Side-chain replacements in a minibinder against a sigma-70 ECF-like domain

The target is an RNA polymerase sigma-70 ECF-like helix-turn-helix domain-containing protein from the Bacteroidota/Chlorobiota group, or possibly one domain of it. Its site is almost entirely helical and combines leucines and aromatic residues with many acidic side chains.

The target sequence is: MTLEEALAQPSARLELLLDLDEALNRLGELDERLVQVVEYHFFAGLSQQEIADKLGVSVRTVRRDWIKAKAWLTRELRAYDPDPPNR

The starting binder, 94 residues in three helices, is: MSEEEEERRERIMERADAAIKILRKFRKRLREIKKKIEEESPGESREEKLEKFAELVEEALEDEKEEAKKSGVEDMYPDFEDAFEDLARAVLAR

Co-folded model of the target and the binder:
């Protein structure tokens, strides 16, 4: 099931919400700051600079943290992704 | 930076903290709902469990919207469902 298919159906949309929350929980077990970067941006609307100020780190660190979080979450949510290339 | 800009920035940071507290409470409630349904419905189909989950999650979403309104942070984004969708699109889009 693709992301767009899941978002179009109420029950699949709720499953995606639950799967995303579980992925964030697992990410937090590895590195809580990565979850904070995601949460401050998407759920509190902070810019990368504002997140950097809030967390006491550089903007470069926030950007790197987002790249790490995105890569990790992408792998955790691969069930919603088209089949990866065979290579 | 002026004192007024510093005070506005501090208010933004305080409101962000309040919003994240509400979010984390909601996320914890999601896990509790999932656990409750798994424990109370061990023989039910996936579809039956999802119906119960949807009902309880809708209740949780309304509670968090009310709490965000009372905390003065509802204007930071439309609601948590939209935020979850935005995150999903940012993570899975190519």
């Amino acid at each position: 099931m693709t992301l767009e298919e899941a978002l179009a159906q109420p029950s699949a949309r709720l499953e995606l919400l639950l799967d995303l929350d579980e992925a964030l929980n697992r990410l937090g077990e590895l590195d809580e700051r990565l979850v904070q970067v995601v949460e401050y941006h998407f759920f509190a609307g902070l810019s990368q600079q504002e997140i950097a100020d809030k967390l006491g780190v550089s903007v470069r660190t926030v950007r790197r943290d987002w790249i790490k979080a995105k890569a990790w979450l992408t792998r955790e949510l691969r069930a919603y992704d088209p089949d990866p290339p065979n290579r | 930076m002026s004192e007024e800009e510093e005070e506005r920035r501090e208010r933004i940071m305080e409101r962000a903290d309040a919003a994240i507290k509400i979010l984390r409470k909601f996320r914890k409630r999601l896990r509790e709902i999932k656990k409750k349904i798994e424990e109370e419905s061990p023989g039910e189909s996936r579809e039956e469990k999802l119906e119960k989950f949807a009902e309880l999650v809708e209740e949780a979403l309304e509670d968090e919207k009310e709490e965000a309104k009372k905390s003065g942070v509802e204007d930071m984004y439309p609601d948590f469902e939209d935020a979850f969708e935005d995150l999903a699109r940012a993570v899975l889009a190519r």

All structures here are computed, and every judgement of binding comes from a prediction rather than a measurement. Each design is made from, and compared with, the best one so far, called the reference. Replacements are always in the binder.

The first design changes arginine 27 to valine and phenylalanine 80 to leucine, and is predicted to lose affinity. From the first helix, Arg27 forms salt bridges with target Asp21 and Glu39 and a hydrogen bond to Asn25, whereas valine merely packs against Leu17 and Asp21. Leu80, in the third helix, finds target Leu17, but this probably cannot repay the lost polar network.

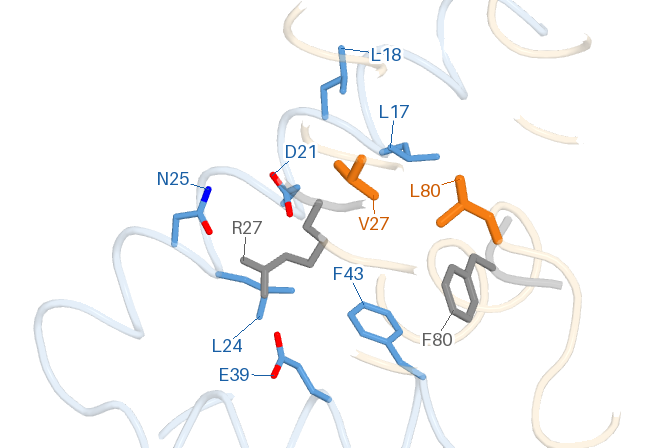
Arginine 27 to valine and phenylalanine 80 to leucine near target Leu17, Asp21 and Glu39, with old side chains gray, new ones orange and target residues blue. The close-ups each come from a single predicted structure, whose polar contacts are dashed; the text counts only contacts that most of the models share.

Changing methionine 13 to serine, arginine 46 to histidine and glutamate 85 to serine gives a similar predicted affinity. Ser13 trades packing on target Glu50 and Lys54 for a hydrogen bond to Lys54, His46 replaces a salt bridge to target Glu15 with a hydrogen bond, and Ser85 loses target Arg13. The new bonds may offset the losses, but the reference stands.

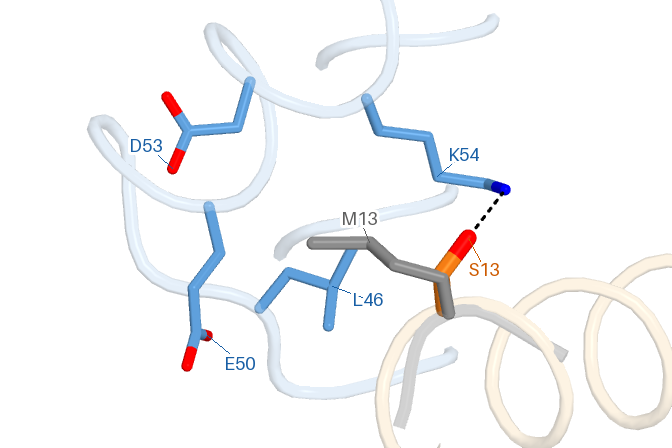
Methionine 13 to serine, beside target Glu50 and Lys54.

With leucine 87 to asparagine and valine 91 to glutamine, modelled engagement with the target fades sharply. Both positions lie in the third helix. Leu87 sits among target Leu20, Val38, Phe42 and Trp66, and asparagine retains only Leu20 and Phe42. Gln91 keeps a backbone hydrogen bond to target Thr74 but lies against Leu73 and Leu77. Amides are costly to bury among nonpolar groups, which plausibly explains the decline.

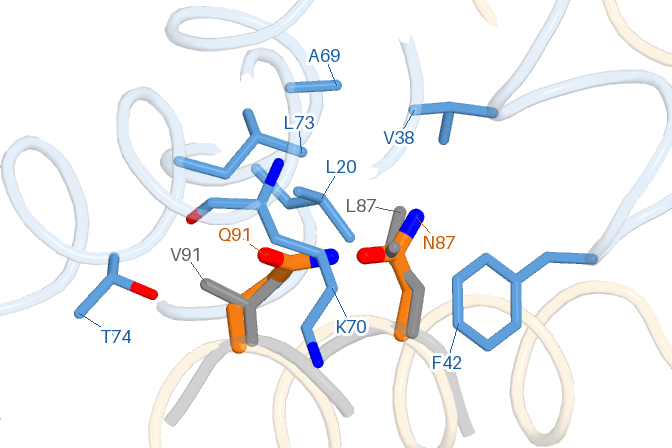
Leucine 87 to asparagine and valine 91 to glutamine, among target Leu20, Val38, Phe42 and Leu73.

For alanine 83 to valine with glutamate 85 to aspartate, computed binding is on par with the reference, which is retained. Val83 adds target Phe42 to its contact with Phe43. Asp85 keeps the salt bridge to target Arg13, and binder Asp82 forms another, but binder Leu87 loses target Trp66, so gains and losses may cancel.

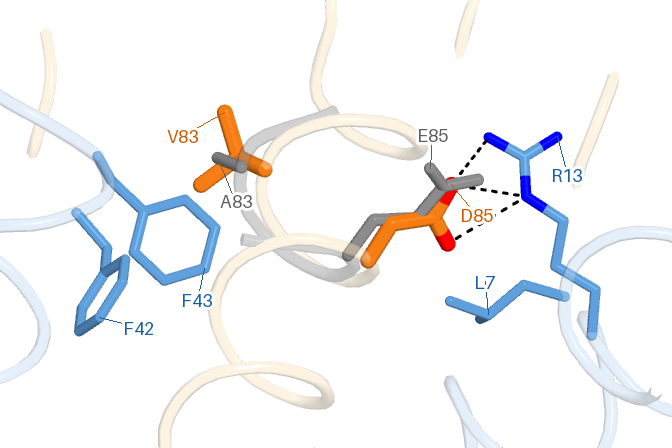
Alanine 83 to valine and glutamate 85 to aspartate, with target Arg13, Phe42 and Phe43.

Pairing arginine 9 to tyrosine with glutamate 85 to aspartate is expected to leave the binder better able to bind. Arg9, early in the first helix, forms a salt bridge with target Asp53, whereas tyrosine hydrogen-bonds to Asp53 and also packs on Glu50. Asp85 behaves as in the previous design, which points toward the tyrosine without isolating it. Both replacements enter the reference.

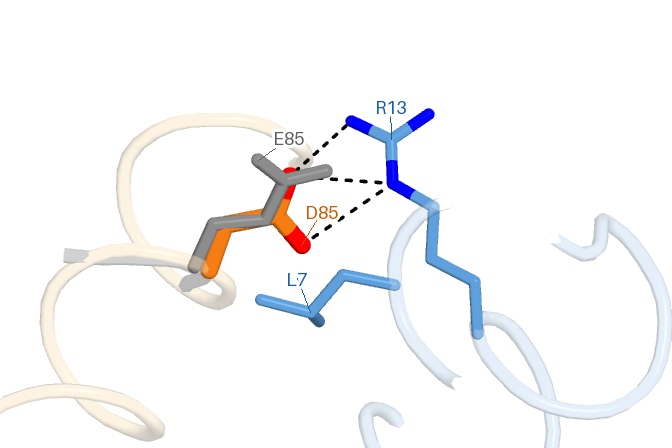
Glutamate 85 to aspartate, beside target Leu7 and Arg13.

The variant with isoleucine 20 to methionine, leucine 87 to arginine and arginine 94 to phenylalanine is predicted to lose much affinity. Met20 gives up target Ala44, and Arg87 leaves target Leu20 and Val38 to lie against Phe42 and Phe43. Phe94 relieves a like-charge approach to target Lys70 and packs there, but a charge at the hydrophobic position 87 probably outweighs this.

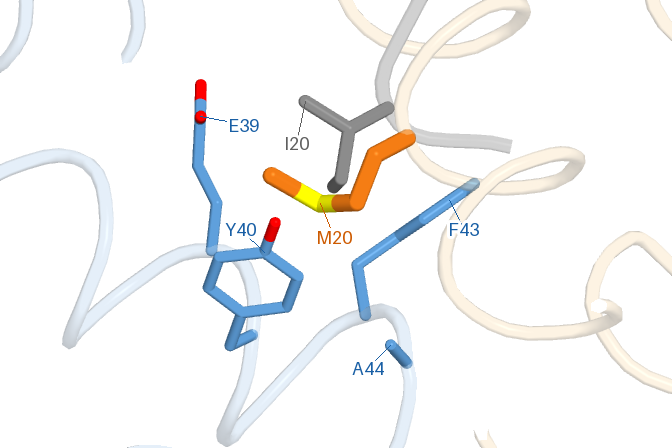
Isoleucine 20 to methionine, with target Glu39, Tyr40 and Ala44.

Changing isoleucine 20 to alanine, aspartate 86 to serine and leucine 92 to glycine lowers the predicted affinity. Ile20 packs on target Glu39, Tyr40 and Ala44, while alanine only grazes Tyr40. Gly92 all but gives up target Leu3 and Leu77, and Ser86 still meets Phe42. Lost packing at two places is the likely cost, perhaps compounded by glycine's poor helix propensity.

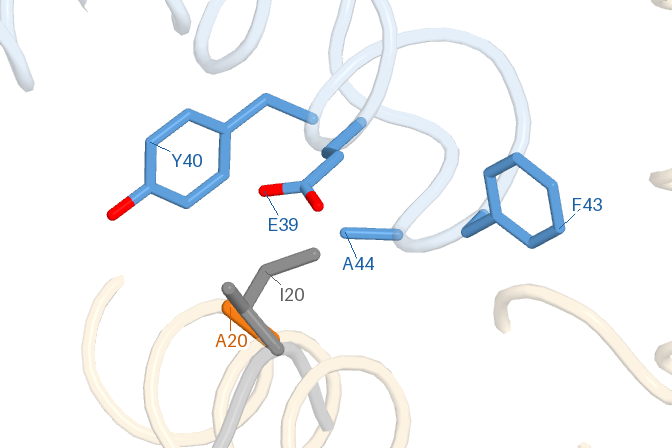
Isoleucine 20 to alanine, facing target Glu39, Tyr40 and Ala44.

With arginine 27 to tyrosine and aspartate 86 to valine, modelled engagement falls steeply. Tyr27 packs on target Asp21 but forms neither salt bridge nor the hydrogen bond to Asn25, while Val86 preserves the contact with target Phe42. Like valine before it, tyrosine brings no positive charge to this acidic patch, suggesting that bulk cannot substitute for charge.

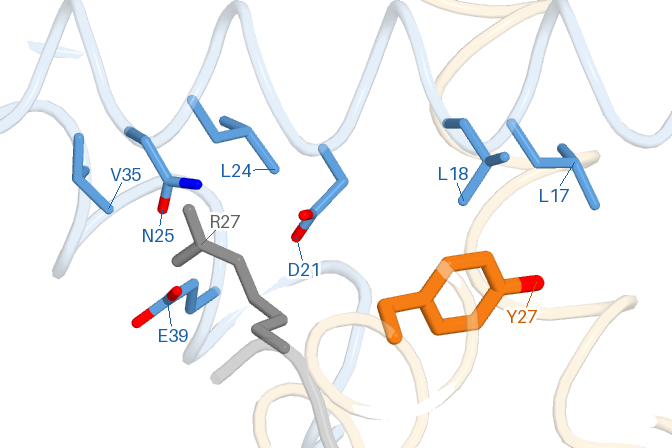
Arginine 27 to tyrosine, among target Asp21, Asn25 and Glu39.

For alanine 19 to valine with methionine 76 to serine, computed binding is stronger than that of the reference. Ala19, in the first helix, scarcely reaches target Phe43, whereas valine packs on Ala44. In the binder's loop, Met76 only brushes that alanine, and serine makes no lasting contact. The helix may cover this nonpolar spot better than the loop does. Both replacements are carried forward.

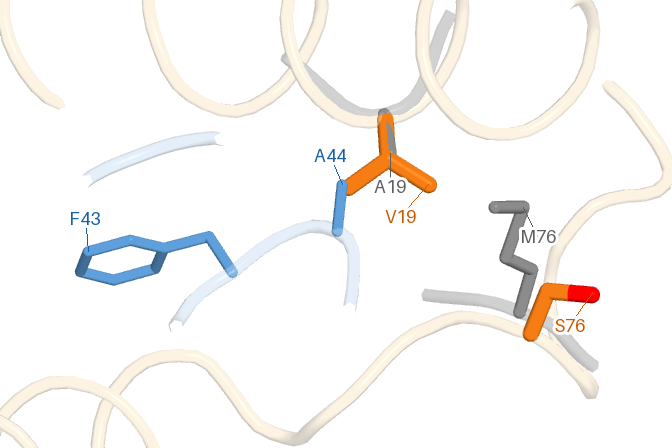
Alanine 19 to valine and methionine 76 to serine, near target Phe43 and Ala44.

Combining valine 19 to tryptophan, phenylalanine 53 to methionine and aspartate 86 to asparagine is expected to improve the binder's hold. Trp19 keeps target Ala44 and adds a hydrogen bond to the backbone of Phe43, which valine's side chain cannot offer. Met53 and Asn86 loosen their contacts with target Leu18 and Phe42, respectively, while binder Asp17 gains a hydrogen bond to target Tyr40. The tryptophan is a plausible contributor, though it is not tested alone. All three join the reference.

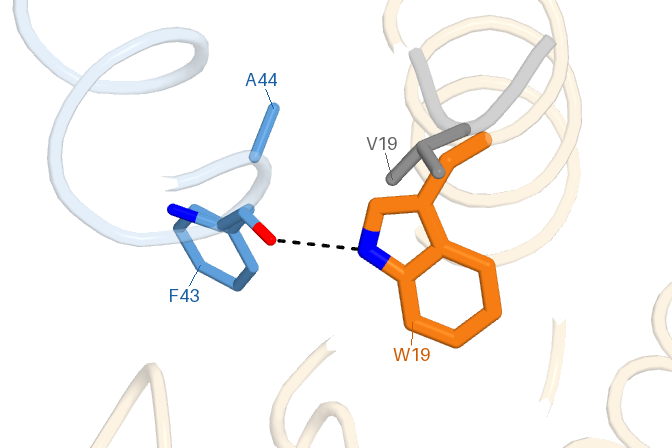
Valine 19 to tryptophan, beside target Phe43 and Ala44.

The variant with methionine 13 to leucine, leucine 23 to isoleucine and alanine 83 to glycine is predicted to lose affinity. Leu13 no longer packs on target Lys54, Ile23 loses target Glu39, and Gly83 hardly reaches target Phe43. Each thins the packing, so the cost cannot be assigned to any one.

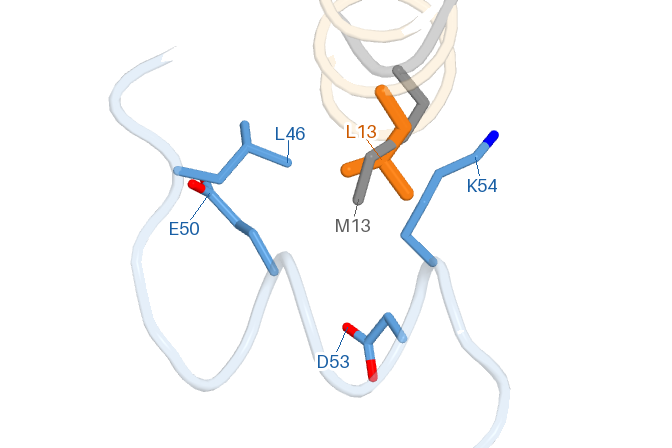
Methionine 13 to leucine, near target Glu50 and Lys54.

Leucine 23 to isoleucine together with arginine 46 to glutamine gives a lower predicted affinity. Ile23 again keeps target Phe43 but loses Glu39, and Gln46, in the second helix, reduces the salt bridge with target Glu15 to a hydrogen bond. Since a similar exchange with histidine was tolerated earlier, suspicion falls on the isoleucine, whose branch near the backbone may fit less well.

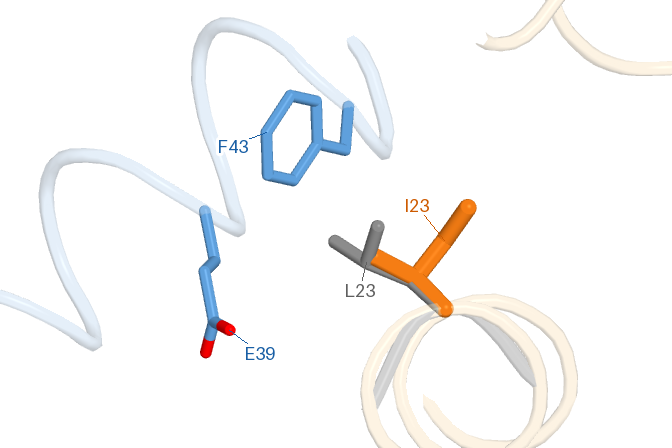
Leucine 23 to isoleucine, with target Glu39 and Phe43.

With alanine 16 to threonine and tyrosine 77 to isoleucine, engagement is predicted to fade. Thr16 adds target Tyr40 to its contact with Leu46, but binder Asp17 loses its hydrogen bond to that tyrosine. In the loop, Ile77 only skims target Ala44, where Tyr77 packs. Crowding at the first position or shorter reach at the second could be responsible.

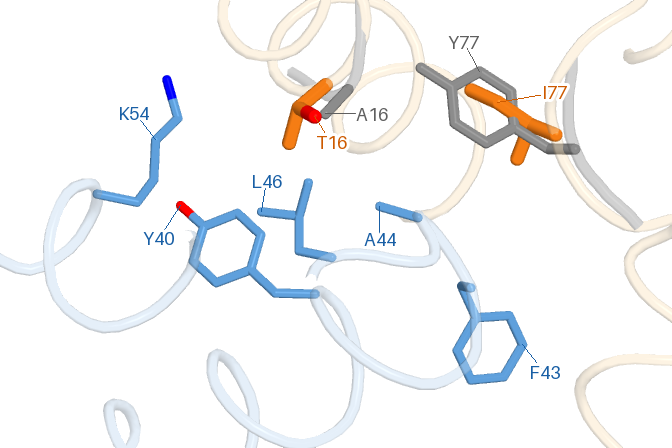
Alanine 16 to threonine and tyrosine 77 to isoleucine, around target Tyr40, Ala44 and Leu46.

For aspartate 79 to alanine with alanine 83 to glycine, computed binding is weaker than that of the reference. Loop position 79 has no persistent target contact in either form, so the visible loss is the packing of Ala83 on target Phe43. An effect on the binder's own fold is also possible.

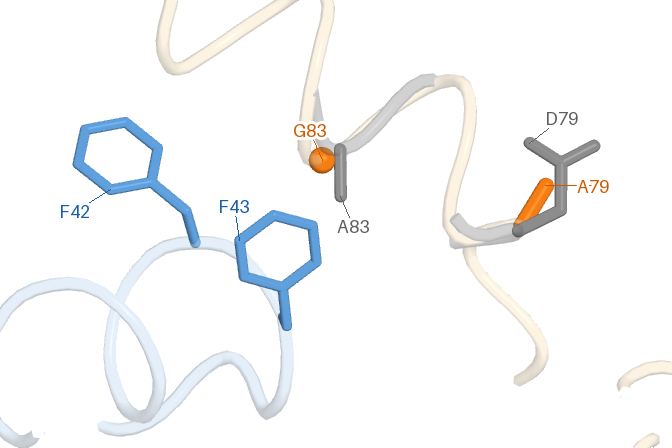
Aspartate 79 to alanine and alanine 83 to glycine, with target Phe42 and Phe43.

Alanine 83 to glycine with arginine 94 to glutamine is expected to leave the binder about as able to bind. Gly83 again withdraws from target Phe43, while the terminal Gln94 hydrogen-bonds to target Lys70, where arginine has no stable contact. Either that bond compensates or the glycine costs little. The reference is unchanged.

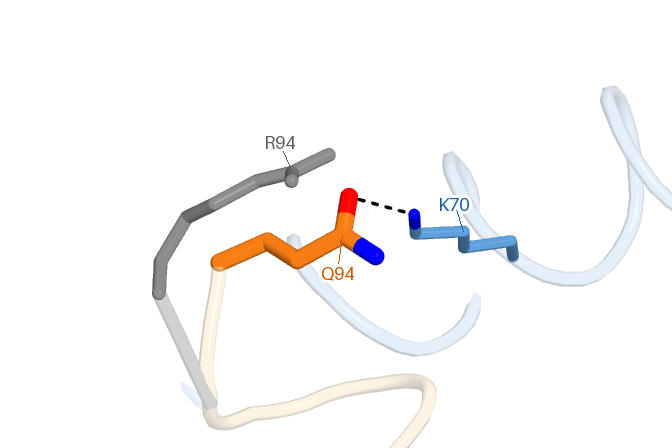
Arginine 94 to glutamine, beside target Lys70.

The variant with isoleucine 20 to valine and lysine 69 to arginine is predicted to keep its affinity and is not adopted. Val20 loses target Ala44 but, unlike alanine, still packs on Glu39 and Tyr40, which may suffice with binder Trp19 covering Ala44. Position 69 stays clear of the target.

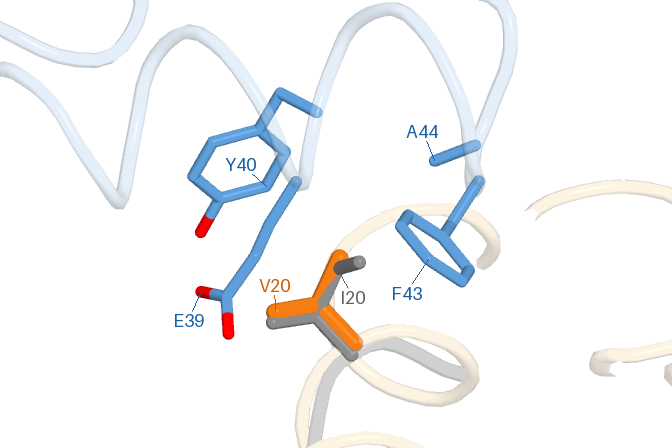
Isoleucine 20 to valine, against target Glu39 and Tyr40.

Changing alanine 88 to serine and arginine 94 to lysine gives a similar predicted affinity, and the reference stays. Serine is small enough to pack on target Leu16 as alanine does, and neither basic residue at position 94 holds a contact.

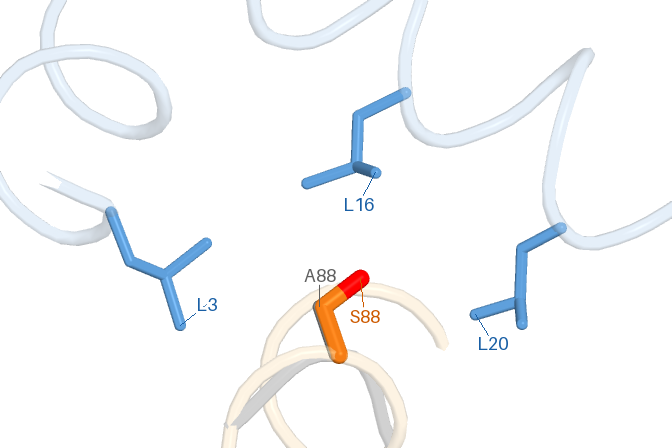
Alanine 88 to serine, near target Leu3, Leu16 and Leu20.

The best design overall carries Tyr9, Trp19, Met53, Ser76, Asp85 and Asn86. It is predicted to bind far better than the starting binder, and its modelled interface is confident.

Its sequence is: MSEEEEERYERIMERADAWIKILRKFRKRLREIKKKIEEESPGESREEKLEKMAELVEEALEDEKEEAKKSGVEDSYPDFEDAFDNLARAVLAR

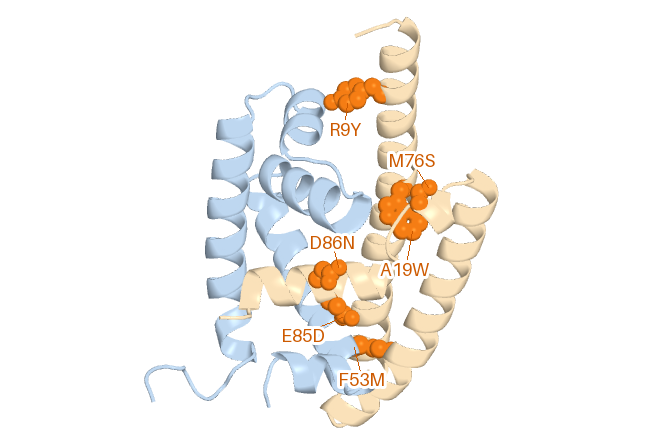
The final complex, with the target pale blue, the binder pale orange and side chains that differ from the start as orange spheres.

Although the replacements come in groups, the predictions favor a consistent pattern. The binder's third helix should stay hydrophobic, with Leu87 against target Leu20, Val38 and Phe42, and Val91 and Leu92 against target Leu73, Leu3 and Leu77. In the first helix they favor Arg27 between target Asp21 and Glu39, Leu23 on Glu39 and Phe43, and isoleucine or valine at position 20. Side chains that both pack and hydrogen-bond, Tyr9 at target Glu50 and Asp53 and Trp19 at Phe43 and Ala44, accompany predicted gains. Binder positions 69, 85, 88 and 94 appear tolerant of the changes tried. The predictions argue against polar or charged residues at position 87, uncharged ones at position 27, and stripping positions 20 and 92 of their bulk.